# Nanobody design against the Agromyces head-tail adaptor protein

Target, the head-tail adaptor protein from Agromyces: MGTNRRYPDRADERADEIRLEQAKLGSPVSLTTAEVRRTGHGAEAREPIPVNASVRYRFVYEEPRTVEGEAMAWTRGAVLVKYLDPVTNQDQFVWVYANAVTRRTQP

Starting nanobody, numbered sequentially along its chain: QWQLVESGGGLVQAGGSLRLSCTASGFTLDLYMMGWYRQTAGNEREWVAFITAGDIKIYADSVKGRFTISRDNAKNTVYLQMNSLKPEDTAVYYCAAGLDEYNRFSWGQGTPVTVSS

Folding the sequences together gives this model.
Amino acid sequence: MGTNRRYPDRADERADEIRLEQAKLGSPVSLTTAEVRRTGHGAEAREPIPVNASVRYRFVYEEPRTVEGEAMAWTRGAVLVKYLDPVTNQDQFVWVYANAVTRRTQP
Amino acid sequence: QWQLVESGGGLVQAGGSLRLSCTASGFTLDLYMMGWYRQTAGNEREWVAFITAGDIKIYADSVKGRFTISRDNAKNTVYLQMNSLKPEDTAVYYCAAGLDEYNRFSWGQGTPVTVSS
């Protein structure tokens, strides 16, 4: 139990739940720093842009999964996507190549 | 083994400032995106700020304009400068590296911040 000894038992219990749920889902695979740097100079988005992104997951899926998220930053060839992991209810950040990203139109 | 150690928390009055530090061992910070999260009792950790390896800085709306994230790669340390603190900023603050935070993170022990009115 990788717990915070100074903090409530509730935090410890939640951390265990997250680890168990991650074992079922795996973890997303982000582009490495070197890969992102090769796609050009980066810039922050002025405001988040709704996107769908194709994300690979380590250890549990053979095919990429589409996630609904927001583009938070980009280079010419890559996009930093924030999405809410529905299992953990925590924001997850991944770099993906721009060709794996599509803007969401209004529903 | 990766370790992140947060420091710099404490008790401060509303309107005050604190600077949090996060020092990494076992890894070189310039290879990863770094972020700060915070957690109040009974709630989930919420994202506060993020800095990419290329020094793009992004912030949650609730802290934009008041908090500044920065990185010193020579010291293997990430900072969160927190200004104009509000009682709502009271939380335990955790440093996180990249997107591997769900796999094998030790969030460390965190550094508690209490903002009194």

All structures and effects described here come from computation, not experiment.

## Trial 1: L99Q

L99Q, in the binder's CDR3, strengthens the modelled interaction. Neither side chain keeps steady contact with the target, so local contacts do not explain the gain, although binder framework residue W47 now rests against target D91. Q99 enters the parent sequence.

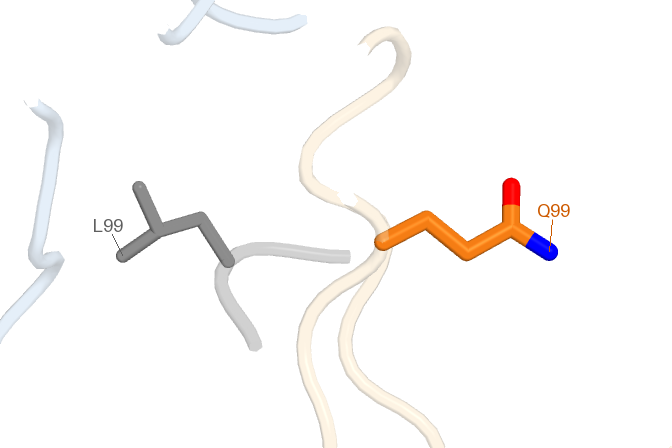
L99Q, with the old side chain (gray) overlaid on the new (orange); target residues, blue in close-ups, are too distant to appear. Each close-up shows one of several predicted models, with close polar atoms joined by dashes; the description keeps to bonds found in a majority of the models.

## Trial 2: E101Q

With E101Q in CDR3, the modelled interaction is essentially unchanged. A backbone hydrogen bond between this position and target R58 disappears without replacement, and binder W107 leaves target Q90. Both contacts seem dispensable, but the parent sequence keeps E101.

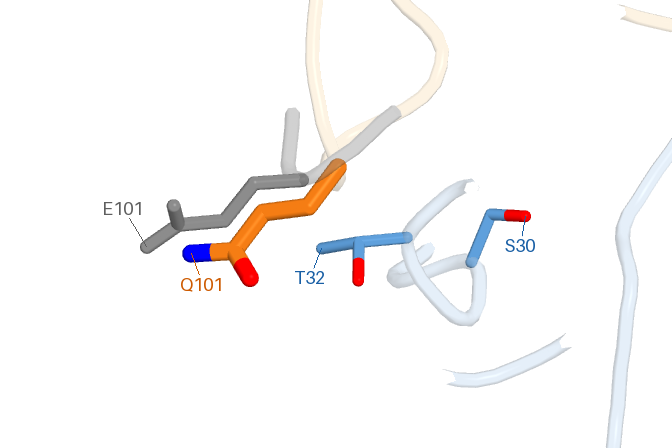
E101Q beside target S30 and T32.

## Trial 3: L31G and E101S

Pairing L31G in CDR1 with E101S leaves the modelled interaction about level. Binder L31 and E101 make backbone hydrogen bonds to target T33 and R58, respectively. In a shifted pose, glycine only grazes target T33, and serine brushes target P28, V29 and S30. Neither edit is kept.

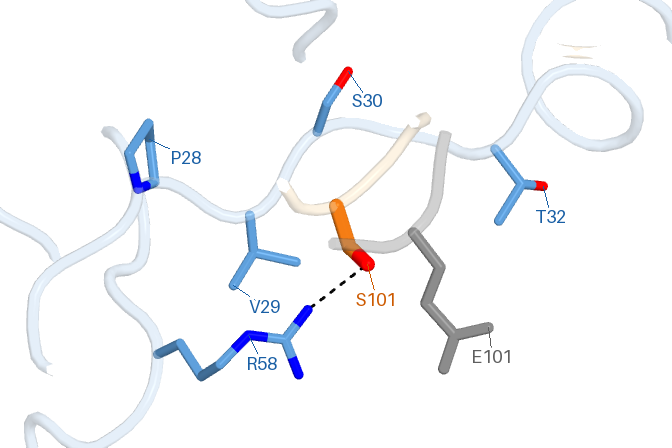
E101S with target P28, V29, S30, T32 and R58.

## Trial 4: I56Q and D100H

I56Q in CDR2 and D100H in CDR3 make the modelled interaction far weaker. In the parent sequence, I56 lies against target G42, A43, E44 and A73, while D100 just reaches target S30. The variant cannot be placed reliably and is dropped. Polar glutamine may suit this glycine- and alanine-rich patch poorly, but histidine could share the blame.

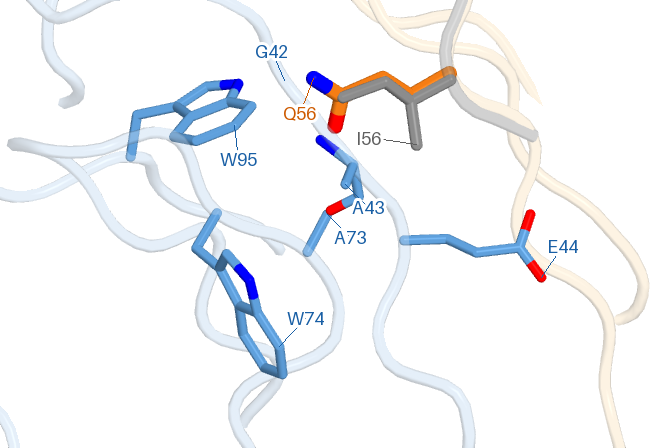
I56Q overlaid on the parent pose, near target G42, A43, E44 and A73.

## Trial 5: I56L and K57R

After the CDR2 edits I56L and K57R, the modelled interaction holds steady. Leucine still covers target G42, A43 and E44 but trades A73 for W95. Binder position 57 goes from a faint contact with target E44 to a backbone hydrogen bond, while binder W107 loses target Q90. Gains and losses may cancel, and the parent sequence stands.

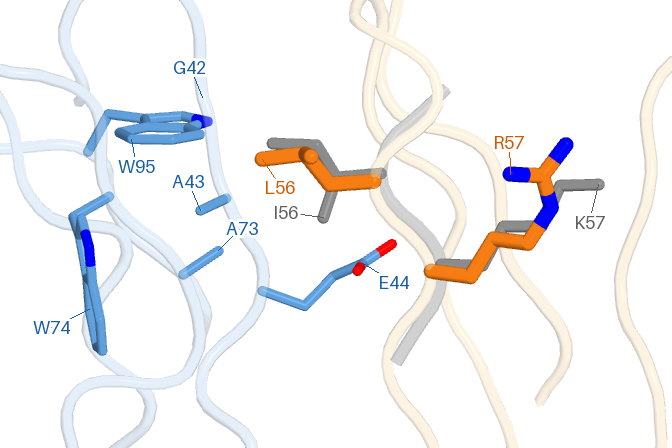
I56L and K57R with target G42, A43, E44, A73 and W95.

## Trial 6: F50W and E101Q

Combining F50W in CDR2 with E101Q yields a stronger modelled interaction. Tryptophan meets target F93, as phenylalanine does. Position 101 leaves target R58 for a main-chain hydrogen bond with S30 and contact with T32, and binder N103 settles against target P28. Meanwhile, binder Y37 and W47 release target D91, and binder W107 releases target Q90.

Since E101Q alone is neutral, the gain may come from tryptophan or from the combination. Both edits are carried forward.

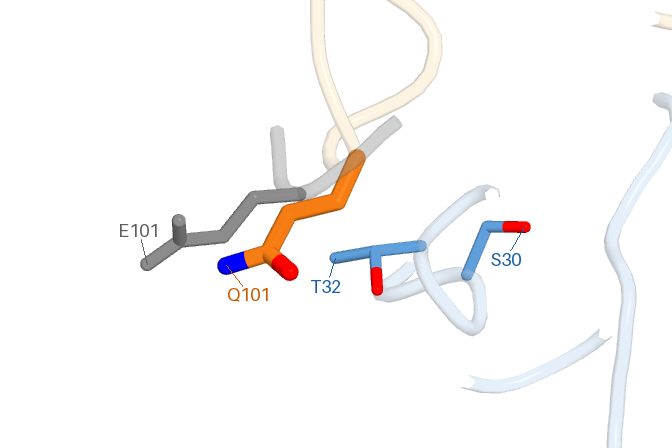
E101Q near target S30 and T32.

## Trial 7: G54L and I56L

When CDR2 takes G54L and I56L, the modelled interaction gets stronger. Where glycine has no lasting contact, binder L54 reaches V36 and R37 on a target helix, and binder L56 adds target W95 to isoleucine's contacts. Backbone hydrogen bonds also form from binder A53 to target R37 and from binder K57 to target E44. The leucines plausibly bury more nonpolar surface and seat the loop better. Both join the parent sequence.

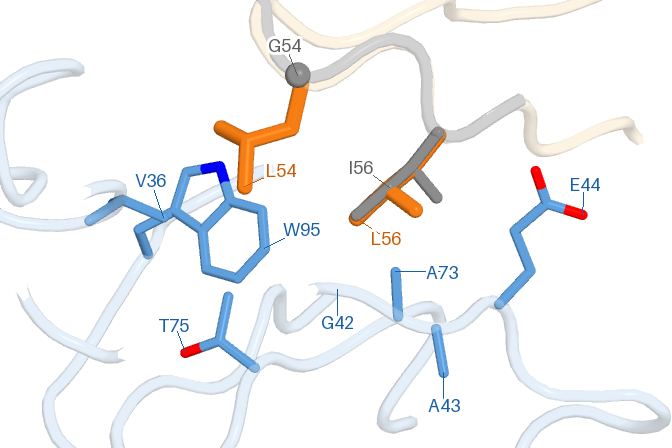
G54L and I56L among target V36, G42, A43, E44, A73 and W95.

## Trial 8: D30F and L56I

D30F in CDR1, together with L56I, weakens the modelled interaction. Either side chain at binder position 30 merely skims target R37. Isoleucine loses target W95, and binder K57 loses its backbone bond to target E44. A new hydrogen bond from binder Q99 to the backbone of target F93 apparently fails to compensate. Both edits are discarded.

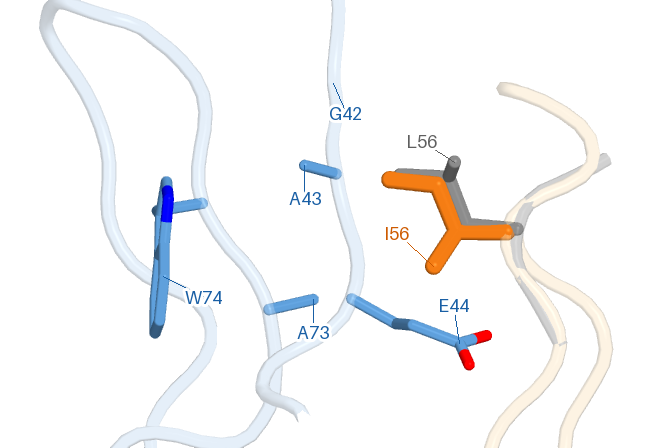
L56I with target G42, A43, E44 and A73, the old binder overlaid on the new pose.

## Trial 9: L56I

With L56I alone, the modelled interaction gets weaker. Isoleucine touches the same target residues as leucine, including W95, yet binder K57 again loses its bond to target E44. Branching next to the backbone may hinder the loop's fit. Given the neutral pair in trial 5, leucine's advantage may depend on its surroundings, such as binder L54. L56 stays.

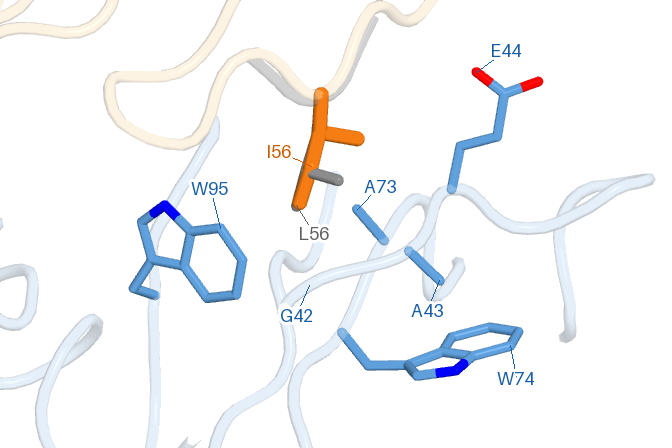
L56I against target G42, A43, E44, A73 and W95.

## Trial 10: L29V

The CDR1 edit L29V makes little difference to the modelled interaction. Neither residue engages the target consistently, which probably explains why a shorter side chain is tolerated. The parent sequence retains L29.

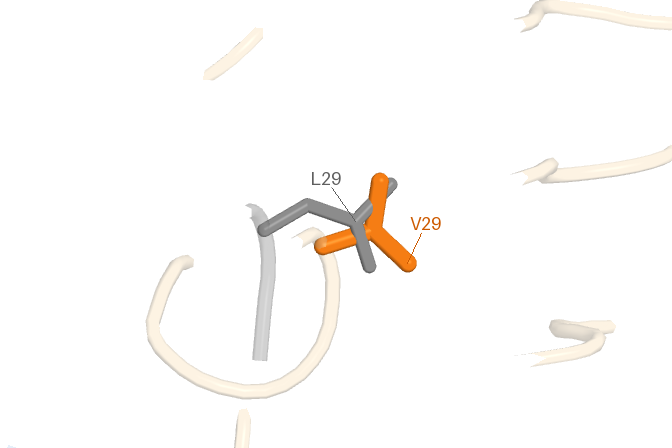
L29V, with no target residue near enough to show.

## Trial 11: L56N and Q101K

Under L56N and Q101K, the modelled interaction becomes much weaker. Asparagine still meets target G42 and A73 and hydrogen-bonds to the A43 backbone, but packing against E44 and W95 goes, as does binder K57's backbone bond. Lysine retains only glancing contact with target S30 and T32. Lost nonpolar contact in CDR2 and a loosened CDR3 could each contribute. Neither edit is adopted.

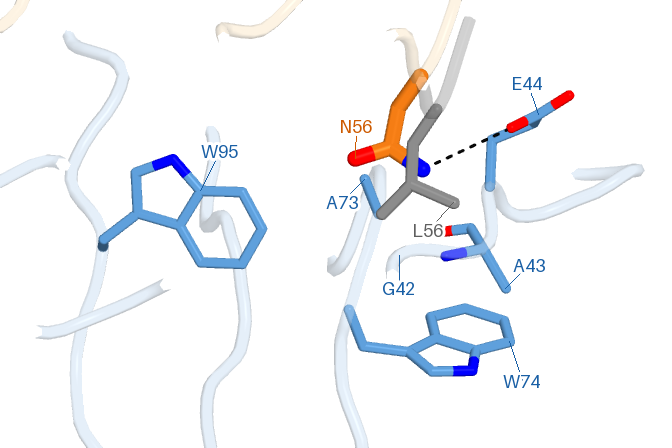
L56N with target G42, A43, E44, A73 and W95.

## Trial 12: Y32F and L54I

Y32F in CDR1 and L54I produce a modelled interaction of similar strength. Binder position 32 gives up a marginal contact with target T33, and isoleucine keeps target R37 but not V36. Binder N103 also loses a hydrogen bond to target Q92. None of these lost contacts appears essential, and the parent sequence is unchanged.

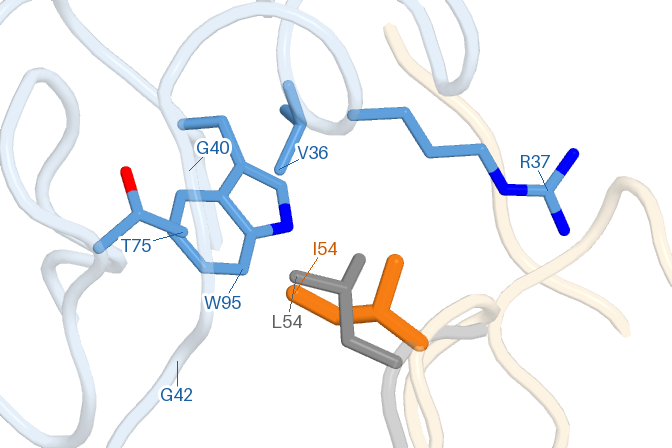
L54I near target V36, R37, G40 and W95.

## Trial 13: I58T and Q101M

I58T in CDR2 and Q101M sharply weaken the modelled interaction. Isoleucine spans M72 and F93 on the target's strands, whereas the smaller, polar threonine reaches only M72. The new methionine forfeits target S30 and T32. Binder N103 also loses its bond to target Q92, and binder D61 approaches the like-charged target E47. Either edit could be responsible, and both are dropped.

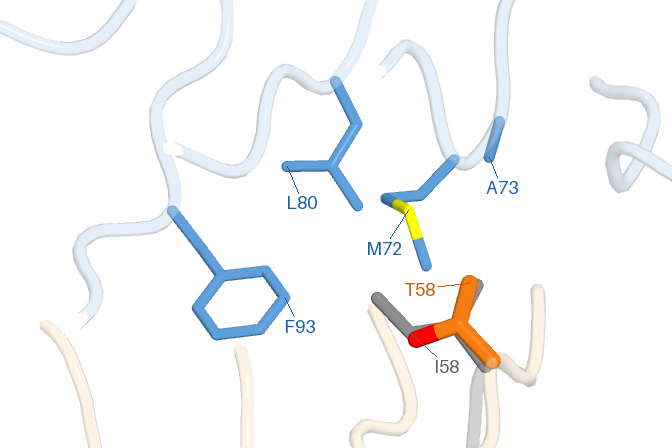
I58T facing target M72, A73, L80 and F93.

## Trial 14: L54D and I58N

L54D with I58N leaves the modelled interaction far weaker. Aspartate forms a salt bridge with target R37 but loses V36, and asparagine keeps target M72 but loses F93. The pose shifts, binder A53 loses its bond to target R37, and binder L56 lifts off target A73 and W95. The charge pair seemingly cannot replace so much nonpolar packing, though neither edit is isolated. The parent sequence stands.

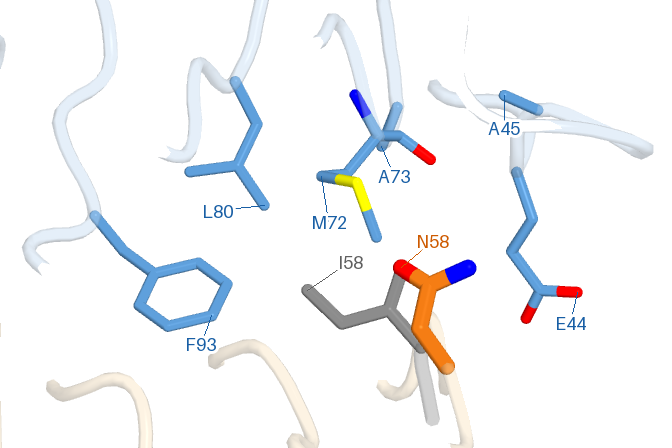
I58N with target E44, M72, L80 and F93.

## Trial 15: K57R and G98T

Following K57R and the CDR3 edit G98T, the modelled interaction stays much the same. Arginine preserves the backbone bond to target E44, which need not depend on a particular side chain. Binder position 98 remains without steady contact, while binder M33 loses target L80. Neither edit is retained.

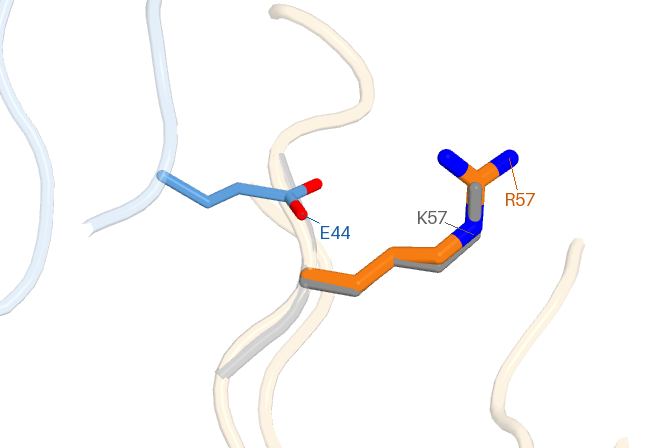
K57R beside target E44.

## Trial 16: W50F and R104N

W50F and the CDR3 edit R104N have no clear effect on the modelled interaction. Either aromatic ring rests on target F93, and asparagine removes a positive charge from beside target R58. Both edits may be neutral, or reduced repulsion may offset the smaller ring. Neither is kept.

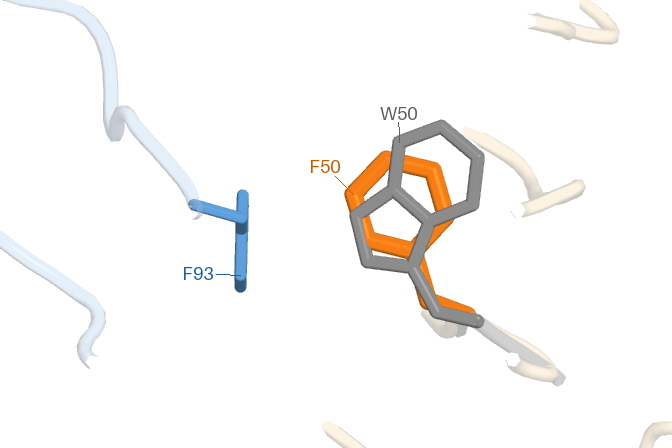
W50F beside target F93.

## The final design

The best design comes from trial 7 and carries F50W, G54L, I56L, L99Q and E101Q. Its modelled interaction is far stronger than the starting nanobody's, and its interface is confidently predicted.

Final sequence: QWQLVESGGGLVQAGGSLRLSCTASGFTLDLYMMGWYRQTAGNEREWVAWITALDLKIYADSVKGRFTISRDNAKNTVYLQMNSLKPEDTAVYYCAAGQDQYNRFSWGQGTPVTVSS

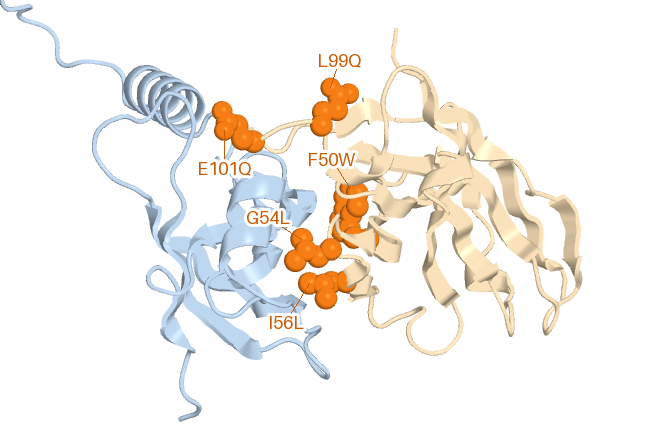
The final complex, with the target pale blue, the binder pale orange and edited side chains as orange spheres.

## What this target wants from a binder

The predictions favor a nonpolar CDR2. They prefer leucine at binder position 56, against target G42–E44, A73 and W95, and isoleucine at 58, across target M72 and F93. Binder position 54 accepts leucine or isoleucine beside target R37, and position 50 accepts tryptophan or phenylalanine on target F93. Backbone hydrogen bonds to target R37 and E44 accompany this packing.

In CDR3, the predictions favor Q99, for unclear reasons, and Q101, which arrives with W50 and lies along target S30 and T32.

They discourage polar residues at binder positions 56 and 58, aspartate at 54, and lysine or methionine at 101. Each of those warnings rests on paired edits, whereas the predicted cost of replacing L56 with isoleucine is seen on its own.